Target, a RelE/ParE-family toxin from a type II toxin-antitoxin system of Herbaspirillum: MGLSVQQLAAVQEVLQDATHANALAALRSALPRLVCSRCDQEDMRGETPYWRGHRYALYLVDTDAHCWRVVDGPDEASGVVIVRFS

Starting binder, a nanobody (VHH) of 122 residues: QVQLQESGGGLVQAGGSLRLSCAASGNISSFNVTGWYRQAPGKERELVAGITSGGGAVYADSVKGRFTISRDNAKNTVYLQMNSLKPEDTAVYYCAVFNVRLGRLDDDYTYWGQGTQVTVSS

The predicted pose of the binder on its target:
Amino acid sequence: MGLSVQQLAAVQEVLQDATHANALAALRSALPRLVCSRCDQEDMRGETPYWRGHRYALYLVDTDAHCWRVVDGPDEASGVVIVRFS
Amino acid sequence: QVQLQESGGGLVQAGGSLRLSCAASGNISSFNVTGWYRQAPGKERELVAGITSGGGAVYADSVKGRFTISRDNAKNTVYLQMNSLKPEDTAVYYCAVFNVRLGRLDDDYTYWGQGTQVTVSS
């Protein structure tokens, strides 16, 4: 299980589109079955983002365990975390 | 309008390698997914590997660790490196480009190649 290429493309498309006033809400609307969260930069301290856009960093996470775990690629991911740049 | 041309298919012995190429006559960067699909006789077409315009790659479980998708934006070309080939990889392989917008596929922006036969003998 993991993120499909369609899901990954949709996430990146939403995060690149500057017309969304609330990117997290747009992600949840477009991908209602994907676990989507927004965190501050300090919450993700020490983690490596999967992708950096102009306005957001994207982290892939495995949510199957009790605690989230940041993963390296979409094939292990069941959710995403976004962090807005300052 | 985009036209896609696959090459690199053929007959190979099990355990061998092939590199498929997909050359586009138009600009593929305007599509947010570029990928390789395959269809074996009597089966539905399935995604083998896809790559997003943002640079992420996704693979079917059956090919993970053996196949690698890549793209060369300067040559407007997408590649599929296929290693450790098995007879069950025998299929027609298709290149495709398309967009995903707000969770929908937009059929007006979907283009397919004609396909290239890959045959893996035991």

Residues are numbered sequentially along each chain, not by an antibody scheme. All structures and effects here are computed: the effects come from interface scores, and nothing has been measured at the bench.

The site is mostly helical. One face, running from Val5 through Leu8, Ala9 and Ala10 to Val14 on the target, offers small greasy side chains, with the polar Gln6, Gln12, Glu13 and Gln16 among them. Beside it lie two strand residues, Tyr50 and Trp51, and a further patch with Pro74 and the acidic Asp75.

In the starting model, the binder's Val33 (CDR1) packs against the target's Val5. In CDR2, Thr52 sits on Leu8 and Ala9 and hydrogen-bonds to Gln12, the backbone of Gly54 hydrogen-bonds to Trp51, and Val58 rests on Ser4, Val5 and Pro74. The framework residue Lys64 lies against Asp75, and Val100 in CDR3 covers Gln6 and Ala10.

## Leucine 102 to phenylalanine

This CDR3 swap leaves predicted affinity about the same, so the starting design stays the running best. Leu102 only grazes the target's Val14, His20 and Ala30, and Phe102 makes equally light contact with Glu13 and Ala30. The larger aromatic ring probably gains little because it finds no firm partner here.

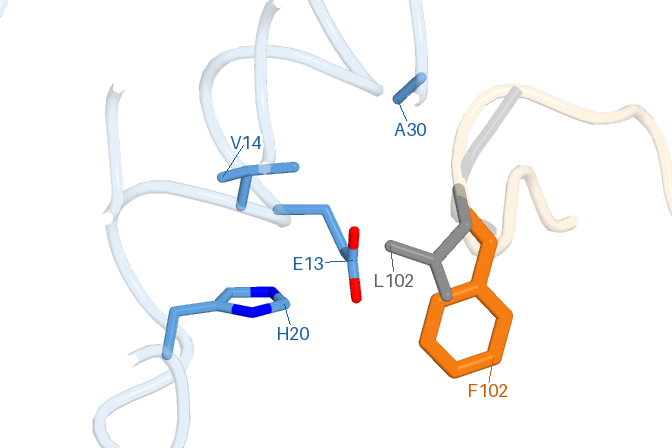
Leucine 102 to phenylalanine near the target's Glu13, Val14, His20 and Ala30, with the old side chain gray, the new one orange and the target's residues blue. Throughout, dashed lines are the polar contacts of just the one model drawn; some don't hold up in repeat predictions, and the text doesn't count them.

## Glycine 56 to tyrosine

Predicted affinity is much lower with this CDR2 swap, and the running best is unchanged. Gly56 lightly touches the target's Leu8, Gln12 and Tyr50. With tyrosine there, the model no longer settles on a reliable placement for the binder. A likely reason is bulk: glycine has no side chain, and a large ring needs room.

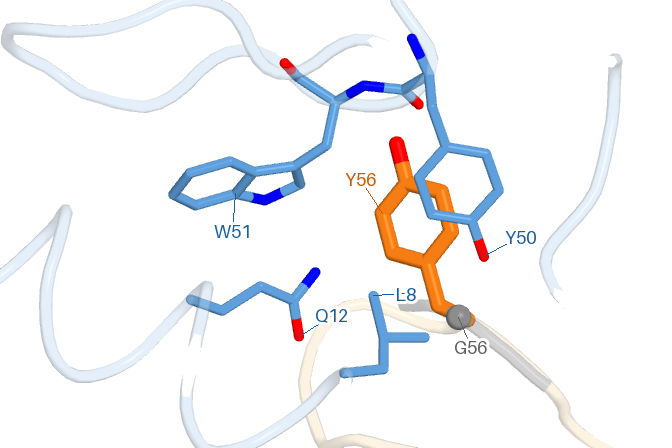
Glycine 56 to tyrosine, laid onto the earlier design's pose, near the target's Leu8, Gln12, Tyr50 and Trp51.

## Threonine 52 to tryptophan

This variant also has much lower predicted affinity and is not kept. Thr52 does two jobs in CDR2, packing against the target's Leu8 and Ala9 and hydrogen-bonding to Gln12. The tryptophan version has no dependable modelled pose. Its far larger side chain is probably too big for a spot that a small, partly polar residue fills.

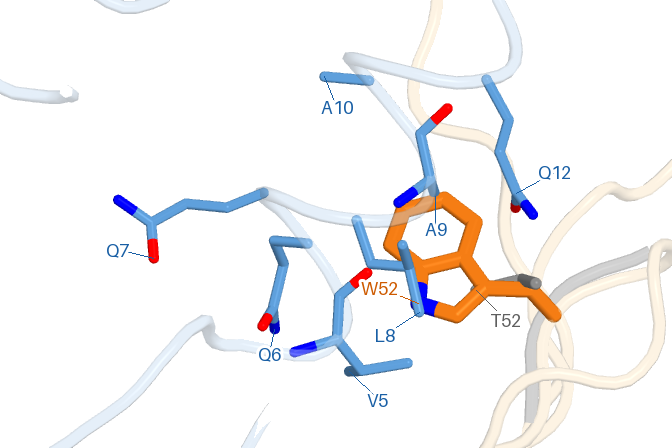
Threonine 52 to tryptophan, laid onto the earlier design's pose, near the target's Val5, Gln6, Gln7, Leu8, Ala9, Ala10 and Gln12.

## Glycine 54 to glutamine

Here predicted affinity is higher, and the variant becomes the running best. Gly54 offers the target only a backbone hydrogen bond to Trp51. Gln54 instead lays a side chain against Gln12 and Trp51. The gain plausibly comes from that added contact, made by a polar chain in a partly polar part of the site.

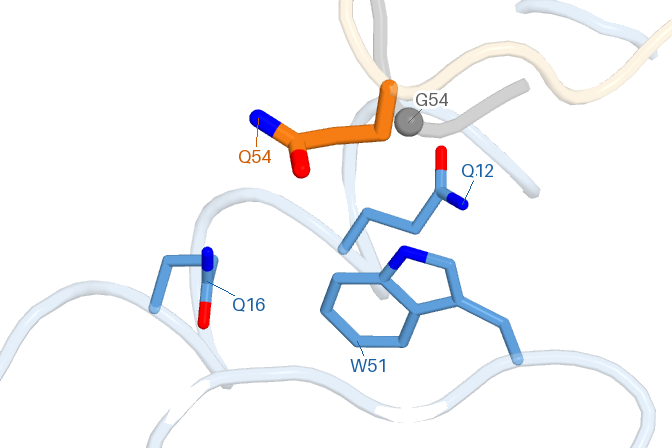
Glycine 54 to glutamine near the target's Gln12, Gln16 and Trp51.

## Glycine 56 to phenylalanine

Tested beside Gln54, this swap makes predicted affinity much lower, and the running best stays put. Yet the contacts look richer: Phe56 packs against the target's Leu8, Gln12, Tyr50, Trp51 and Leu58, while Ser53 and Gln54 gain hydrogen bonds to Gln12. The contacts do not explain the drop; strain from fitting a bulky ring in place of glycine is one possibility.

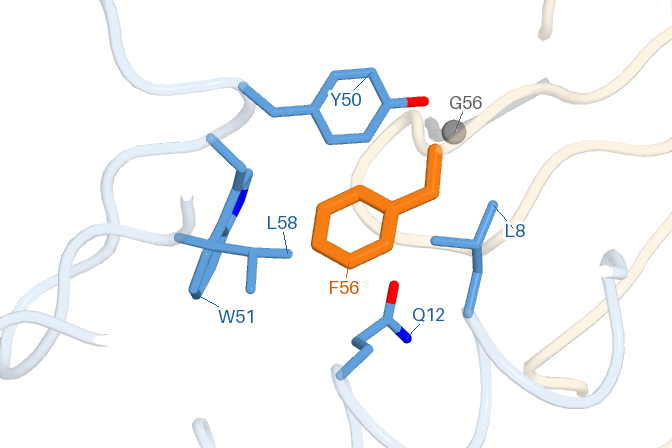
Glycine 56 to phenylalanine near the target's Leu8, Gln12, Tyr50, Trp51 and Leu58.

## Valine 100 to proline

Predicted affinity is higher for this CDR3 swap, which is carried forward as the running best. Val100 packs against the target's Gln6, whereas Pro100 has no lasting contact of its own in this model. The benefit therefore isn't visible at the interface. Proline is more rigid than valine, so a steadier loop is a reasonable guess, but only a guess.

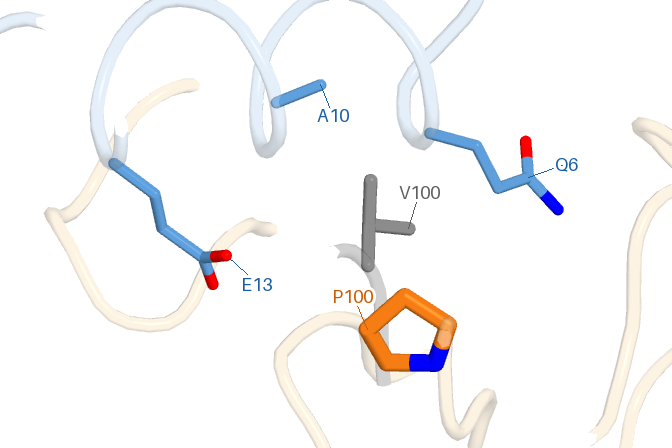
Valine 100 to proline near the target's Gln6, Ala10 and Glu13.

## Valine 33 to threonine and valine 58 to asparagine

Together these swaps give much lower predicted affinity, and neither is kept. Val33 packs against the target's Val5 and Gln6, and Val58 against Val5 and Pro74. With both changed, the binder has no trustworthy modelled position. Both new side chains are more polar than valine, which probably suits this greasy patch poorly, though the pair cannot show which swap matters more.

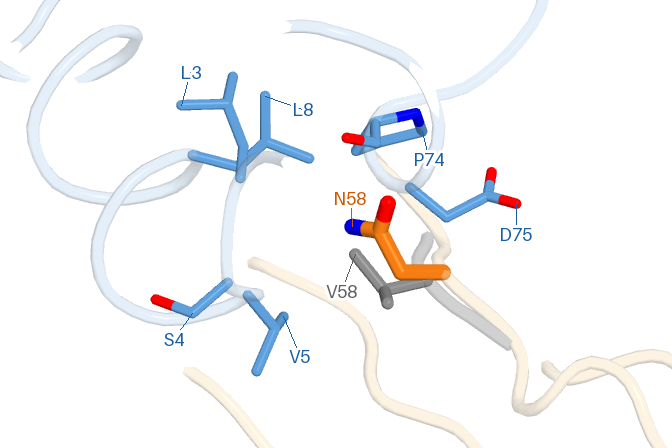
Valine 58 to asparagine, laid onto the earlier design's pose, near the target's Leu3, Ser4, Val5, Leu8, Pro74 and Asp75.

## Phenylalanine 31 to arginine

Predicted affinity is lower, and the running best holds. Phe31 in CDR1 has no stable target contact, while Arg31 packs against the target's Glu13 and forms a salt bridge with it. At the same time, the neighboring Asn32 loses its hydrogen bond to Glu13. The new charge pair may simply not repay what it displaces.

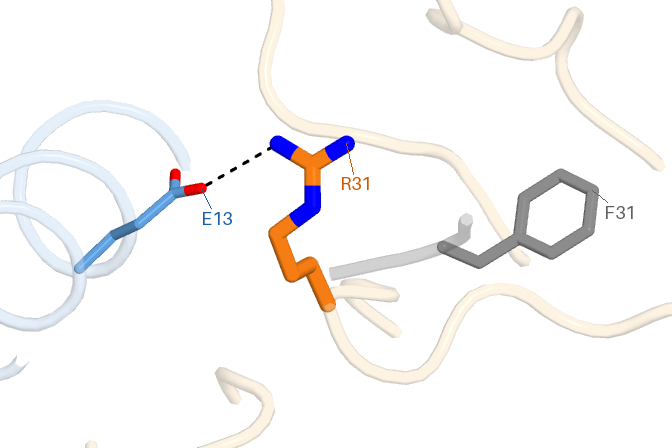
Phenylalanine 31 to arginine near the target's Glu13, with the old binder laid onto the new pose.

## Glycine 50 to aspartate and glycine 56 to glutamate

This pair leaves predicted affinity much lower, so the running best is again unchanged. Gly50 brushes the target's Val5; Gly56 brushes Leu8, Gln12 and Tyr50. Once both carry acidic side chains, no pose can be relied on. Placing negative charge beside greasy residues such as Val5 and Leu8 is probably unfavorable, but the two effects cannot be separated.

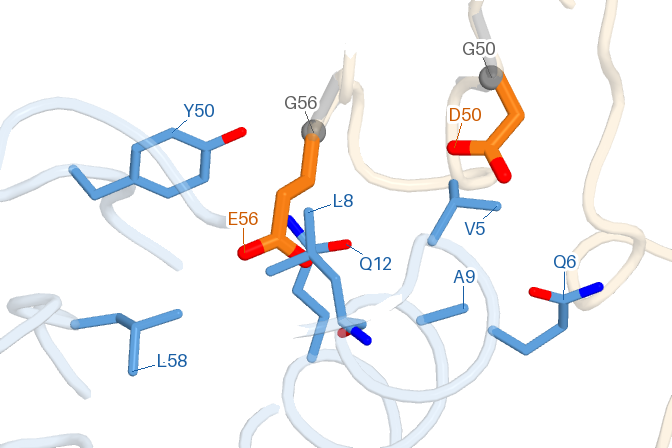
Glycine 56 to glutamate and glycine 50 to aspartate, laid onto the earlier design's pose, near the target's Val5, Gln6, Leu8, Ala9, Gln12, Tyr50 and Leu58.

## Serine 53 to glycine and arginine 101 to phenylalanine

With these two swaps predicted affinity is higher, and both enter the running best. Position 53 touches the target's Glu13 only lightly before and after. Arg101 has no lasting contact, but Phe101 packs against Ala10, Glu13 and Val14. Gln54 also gains a hydrogen bond to Glu13 and packing on Gln16, and Pro100 now rests on Ala9. Phe101's greasy surface suits Ala10 and Val14, though the gain belongs to the pair.

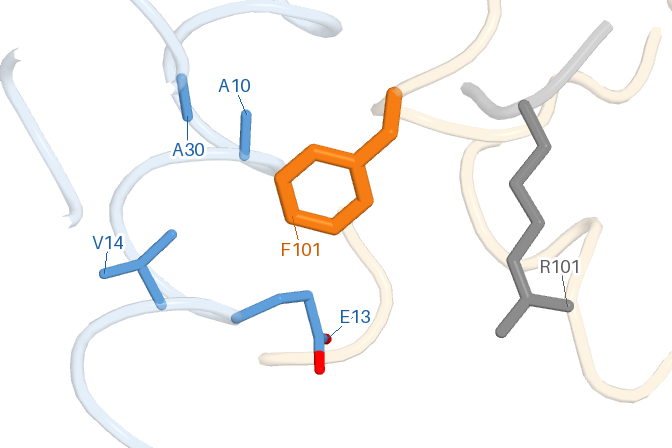
Arginine 101 to phenylalanine near the target's Ala10, Glu13, Val14 and Ala30, with the old binder laid onto the new pose.

## Valine 33 to leucine and leucine 102 to serine

Much lower predicted affinity follows from this combination, which is dropped. Val33 packs against the target's Val5, while Leu102 has no stable contact in the running best. The changed binder loses its dependable pose. Leucine is as greasy as valine but larger, so a tight fit around position 33 may be involved; the paired swap leaves that unproven.

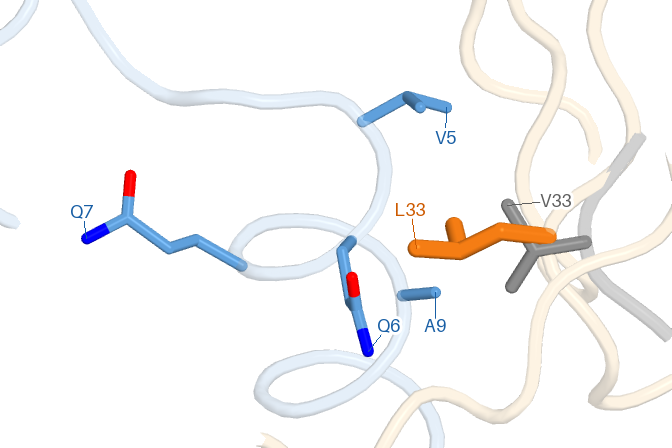
Valine 33 to leucine, laid onto the earlier design's pose, near the target's Val5, Gln6, Gln7 and Ala9.

## Isoleucine 51 to leucine and phenylalanine 101 to tyrosine

Predicted affinity is lower, and the running best remains. Leu51 grazes the target's Val5 just as Ile51 does, and Tyr101 keeps the packing of Phe101 on Ala10, Glu13 and Val14. Elsewhere, Asn32 exchanges its hydrogen bond to Glu13 for packing, and Pro100 moves from Ala9 to Gln6. Those losses may contribute, but neither swap can be blamed alone.

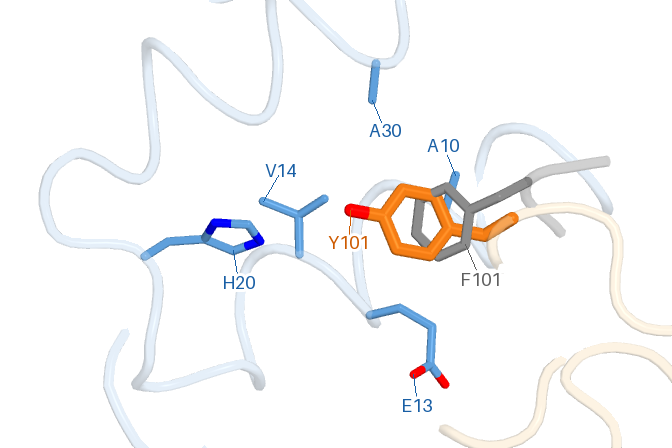
Phenylalanine 101 to tyrosine near the target's Ala10, Glu13, Val14, His20 and Ala30.

## Glycine 53 to lysine

This swap makes predicted affinity lower and is not adopted. Lys53 stays in only light contact with the target's Glu13, despite their opposite charges. Meanwhile Asn32 loses its hydrogen bond to Glu13, and Pro100 its packing on Ala9. A long charged chain here seems to bring no firm contact to offset those losses.

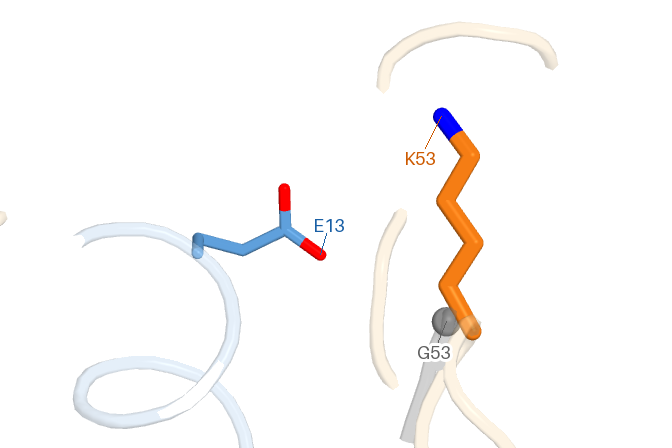
Glycine 53 to lysine near the target's Glu13.

## Glutamine 54 to glycine

Returning this position to its original residue gives much lower predicted affinity, so Gln54 stays. In the running best, it packs against the target's Gln12, Gln16 and Trp51 and hydrogen-bonds to Glu13 and Gln16. Glycine has no side chain to do any of this, and the model finds no secure pose without it.

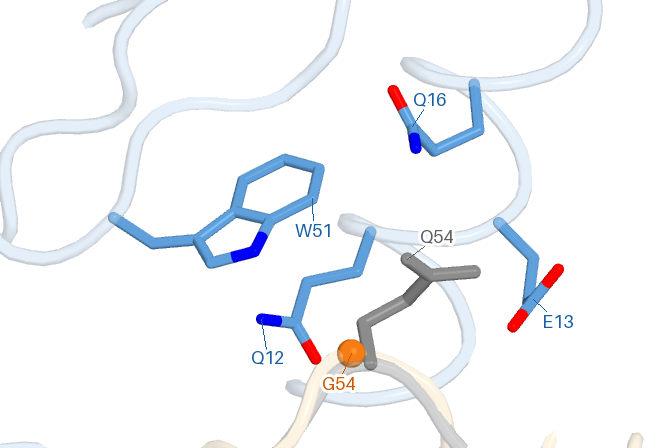
Glutamine 54 to glycine, laid onto the earlier design's pose, near the target's Gln12, Glu13, Gln16 and Trp51.

## Alanine 57 to threonine

Predicted affinity is higher, and Thr57 joins the running best. The listed contact is identical before and after: the binder's backbone at this CDR2 position hydrogen-bonds to the target's Tyr50. The contacts therefore give no reason for the improvement.

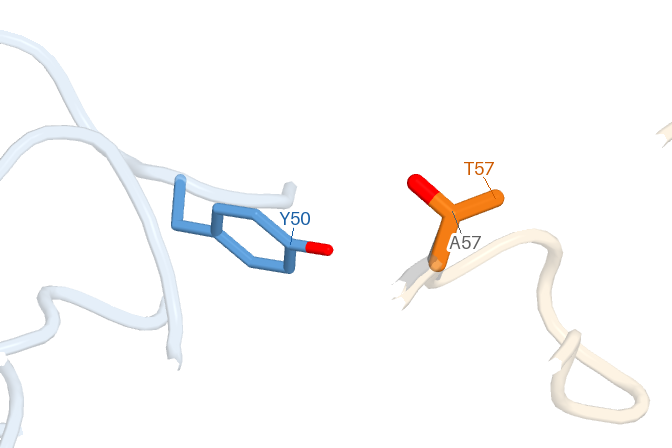
Alanine 57 to threonine near the target's Tyr50.

## Phenylalanine 31 to arginine, in the newer background

Now predicted affinity is much lower, and Phe31 is retained. Arg31 again packs against the target's Glu13 and forms a salt bridge, and Asn32 again loses its hydrogen bond there. This time Pro100 also loses its backbone hydrogen bond to Gln6 and its packing on Ala10. One new charge pair apparently cannot make up for that wider loss.

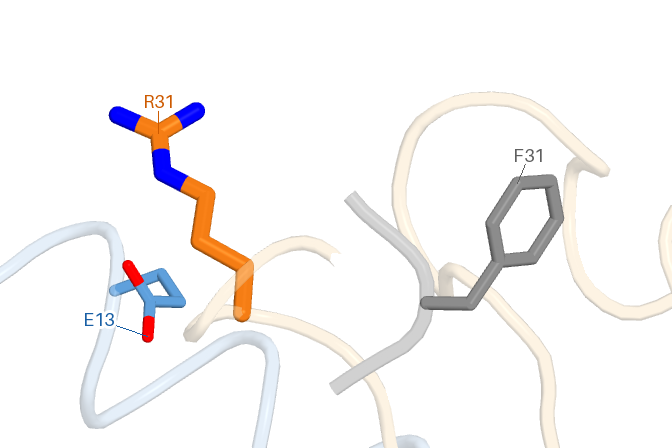
Phenylalanine 31 to arginine in the newer background, near the target's Glu13, with the old binder laid onto the new pose.

## Asparagine 32 to serine and leucine 102 to tyrosine

Predicted affinity is lower for this pair, and the running best is unchanged. Asn32 hydrogen-bonds to the target's Glu13, but Ser32, with its shorter side chain, has no lasting contact. Tyr102 touches Gln6 as lightly as Leu102 did. Phe31 gains packing on Glu13, while Phe98 lets go of Gln6 and Pro100 of Ala10. The lost hydrogen bond is a plausible factor, not an isolated one.

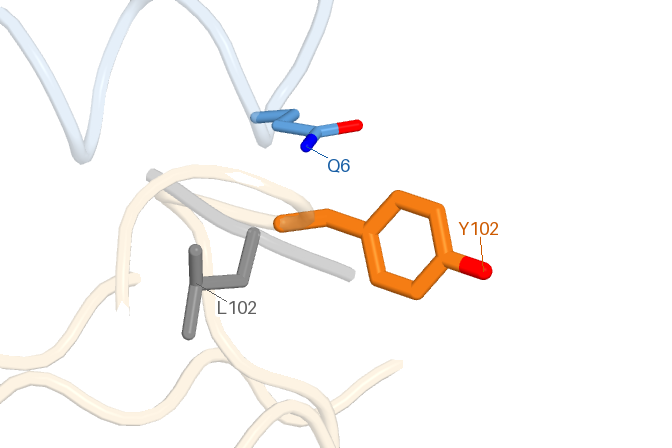
Leucine 102 to tyrosine near the target's Gln6.

## Valine 58 to alanine

This single swap makes predicted affinity much lower, so Val58 remains. Valine packs against the target's Val5 and Pro74; alanine merely grazes them, probably because it is too small to fill the space. Lys64 also loses its packing on Asp75, and Pro100 its contacts with Gln6 and Ala10, although Asn99 gains a backbone hydrogen bond to Gln6.

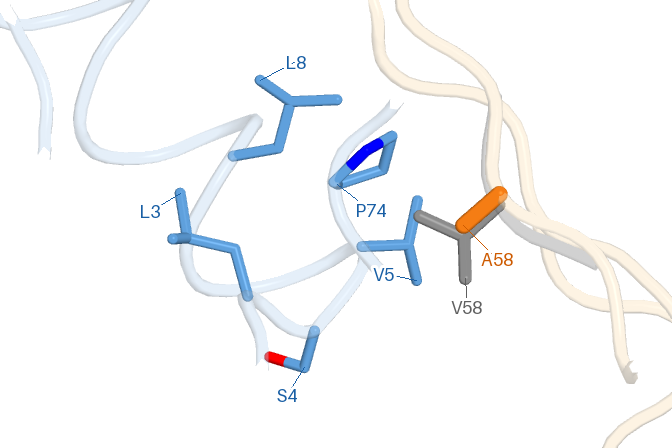
Valine 58 to alanine near the target's Leu3, Ser4, Val5, Leu8 and Pro74.

## Arginine 104 to aspartate

Predicted affinity is essentially unchanged, and the running best keeps Arg104. Both residues only skim the target's Gln6. Reversing the charge matters little here, presumably because the side chain has no strong partner.

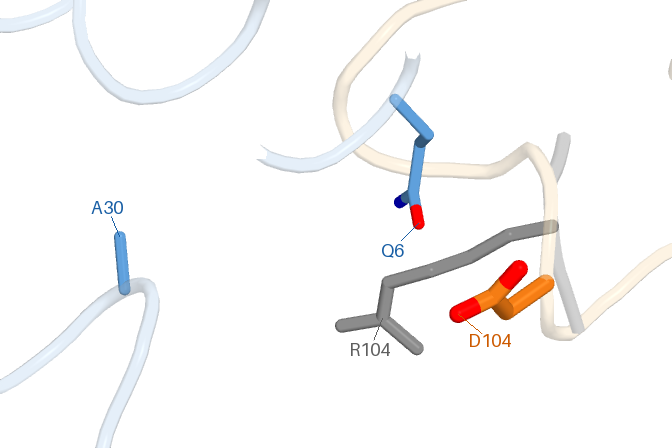
Arginine 104 to aspartate near the target's Gln6 and Ala30.

## The final design and what this target wants

The overall best is the starting binder with Gly53, Gln54, Thr57, Pro100 and Phe101, and its predicted affinity is much higher than the start's: QVQLQESGGGLVQAGGSLRLSCAASGNISSFNVTGWYRQAPGKERELVAGITGQGGTVYADSVKGRFTISRDNAKNTVYLQMNSLKPEDTAVYYCAVFNPFLGRLDDDYTYWGQGTQVTVSS

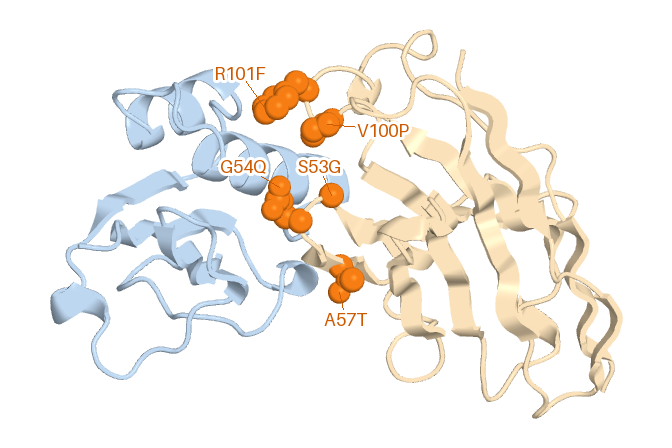
The whole final complex, with the target pale blue, the binder pale orange and the side chains that differ from the start shown as orange spheres.

The predictions favor a compact, greasy contact with the target's Val5 and Pro74. Valine at 58 serves this well, and even alanine there costs much. Valine at 33 also looks well suited, though its replacements were only tried in pairs. Thr52, small and partly polar, fits between Leu8, Ala9 and Gln12, where tryptophan fails.

Position 54 wants glutamine, whose side chain reaches Gln12, Glu13, Gln16 and Trp51; glycine is worse in both comparisons. In CDR3, Phe101 covers Ala10, Glu13 and Val14, but it arrived together with Gly53, so its own share is unknown. Proline at 100 is favored for reasons the contacts don't settle, as is threonine at 57. Lys64, never varied, pairs with the acidic Asp75.

What to avoid is bulk at 56, where both aromatic swaps fail; the acidic one also fails, but only in a pair. Glu13 invites a positive charge, yet arginine at 31 and lysine at 53 both lower predicted affinity, and Asn32 loses its hydrogen bond to Glu13 each time. Positions 102 and 104 touch the target lightly, and the single swaps there change little. Overall, the predictions favor keeping the close-fitting valines and Thr52, and adding side chains where they gain firm contact without disturbing their neighbors.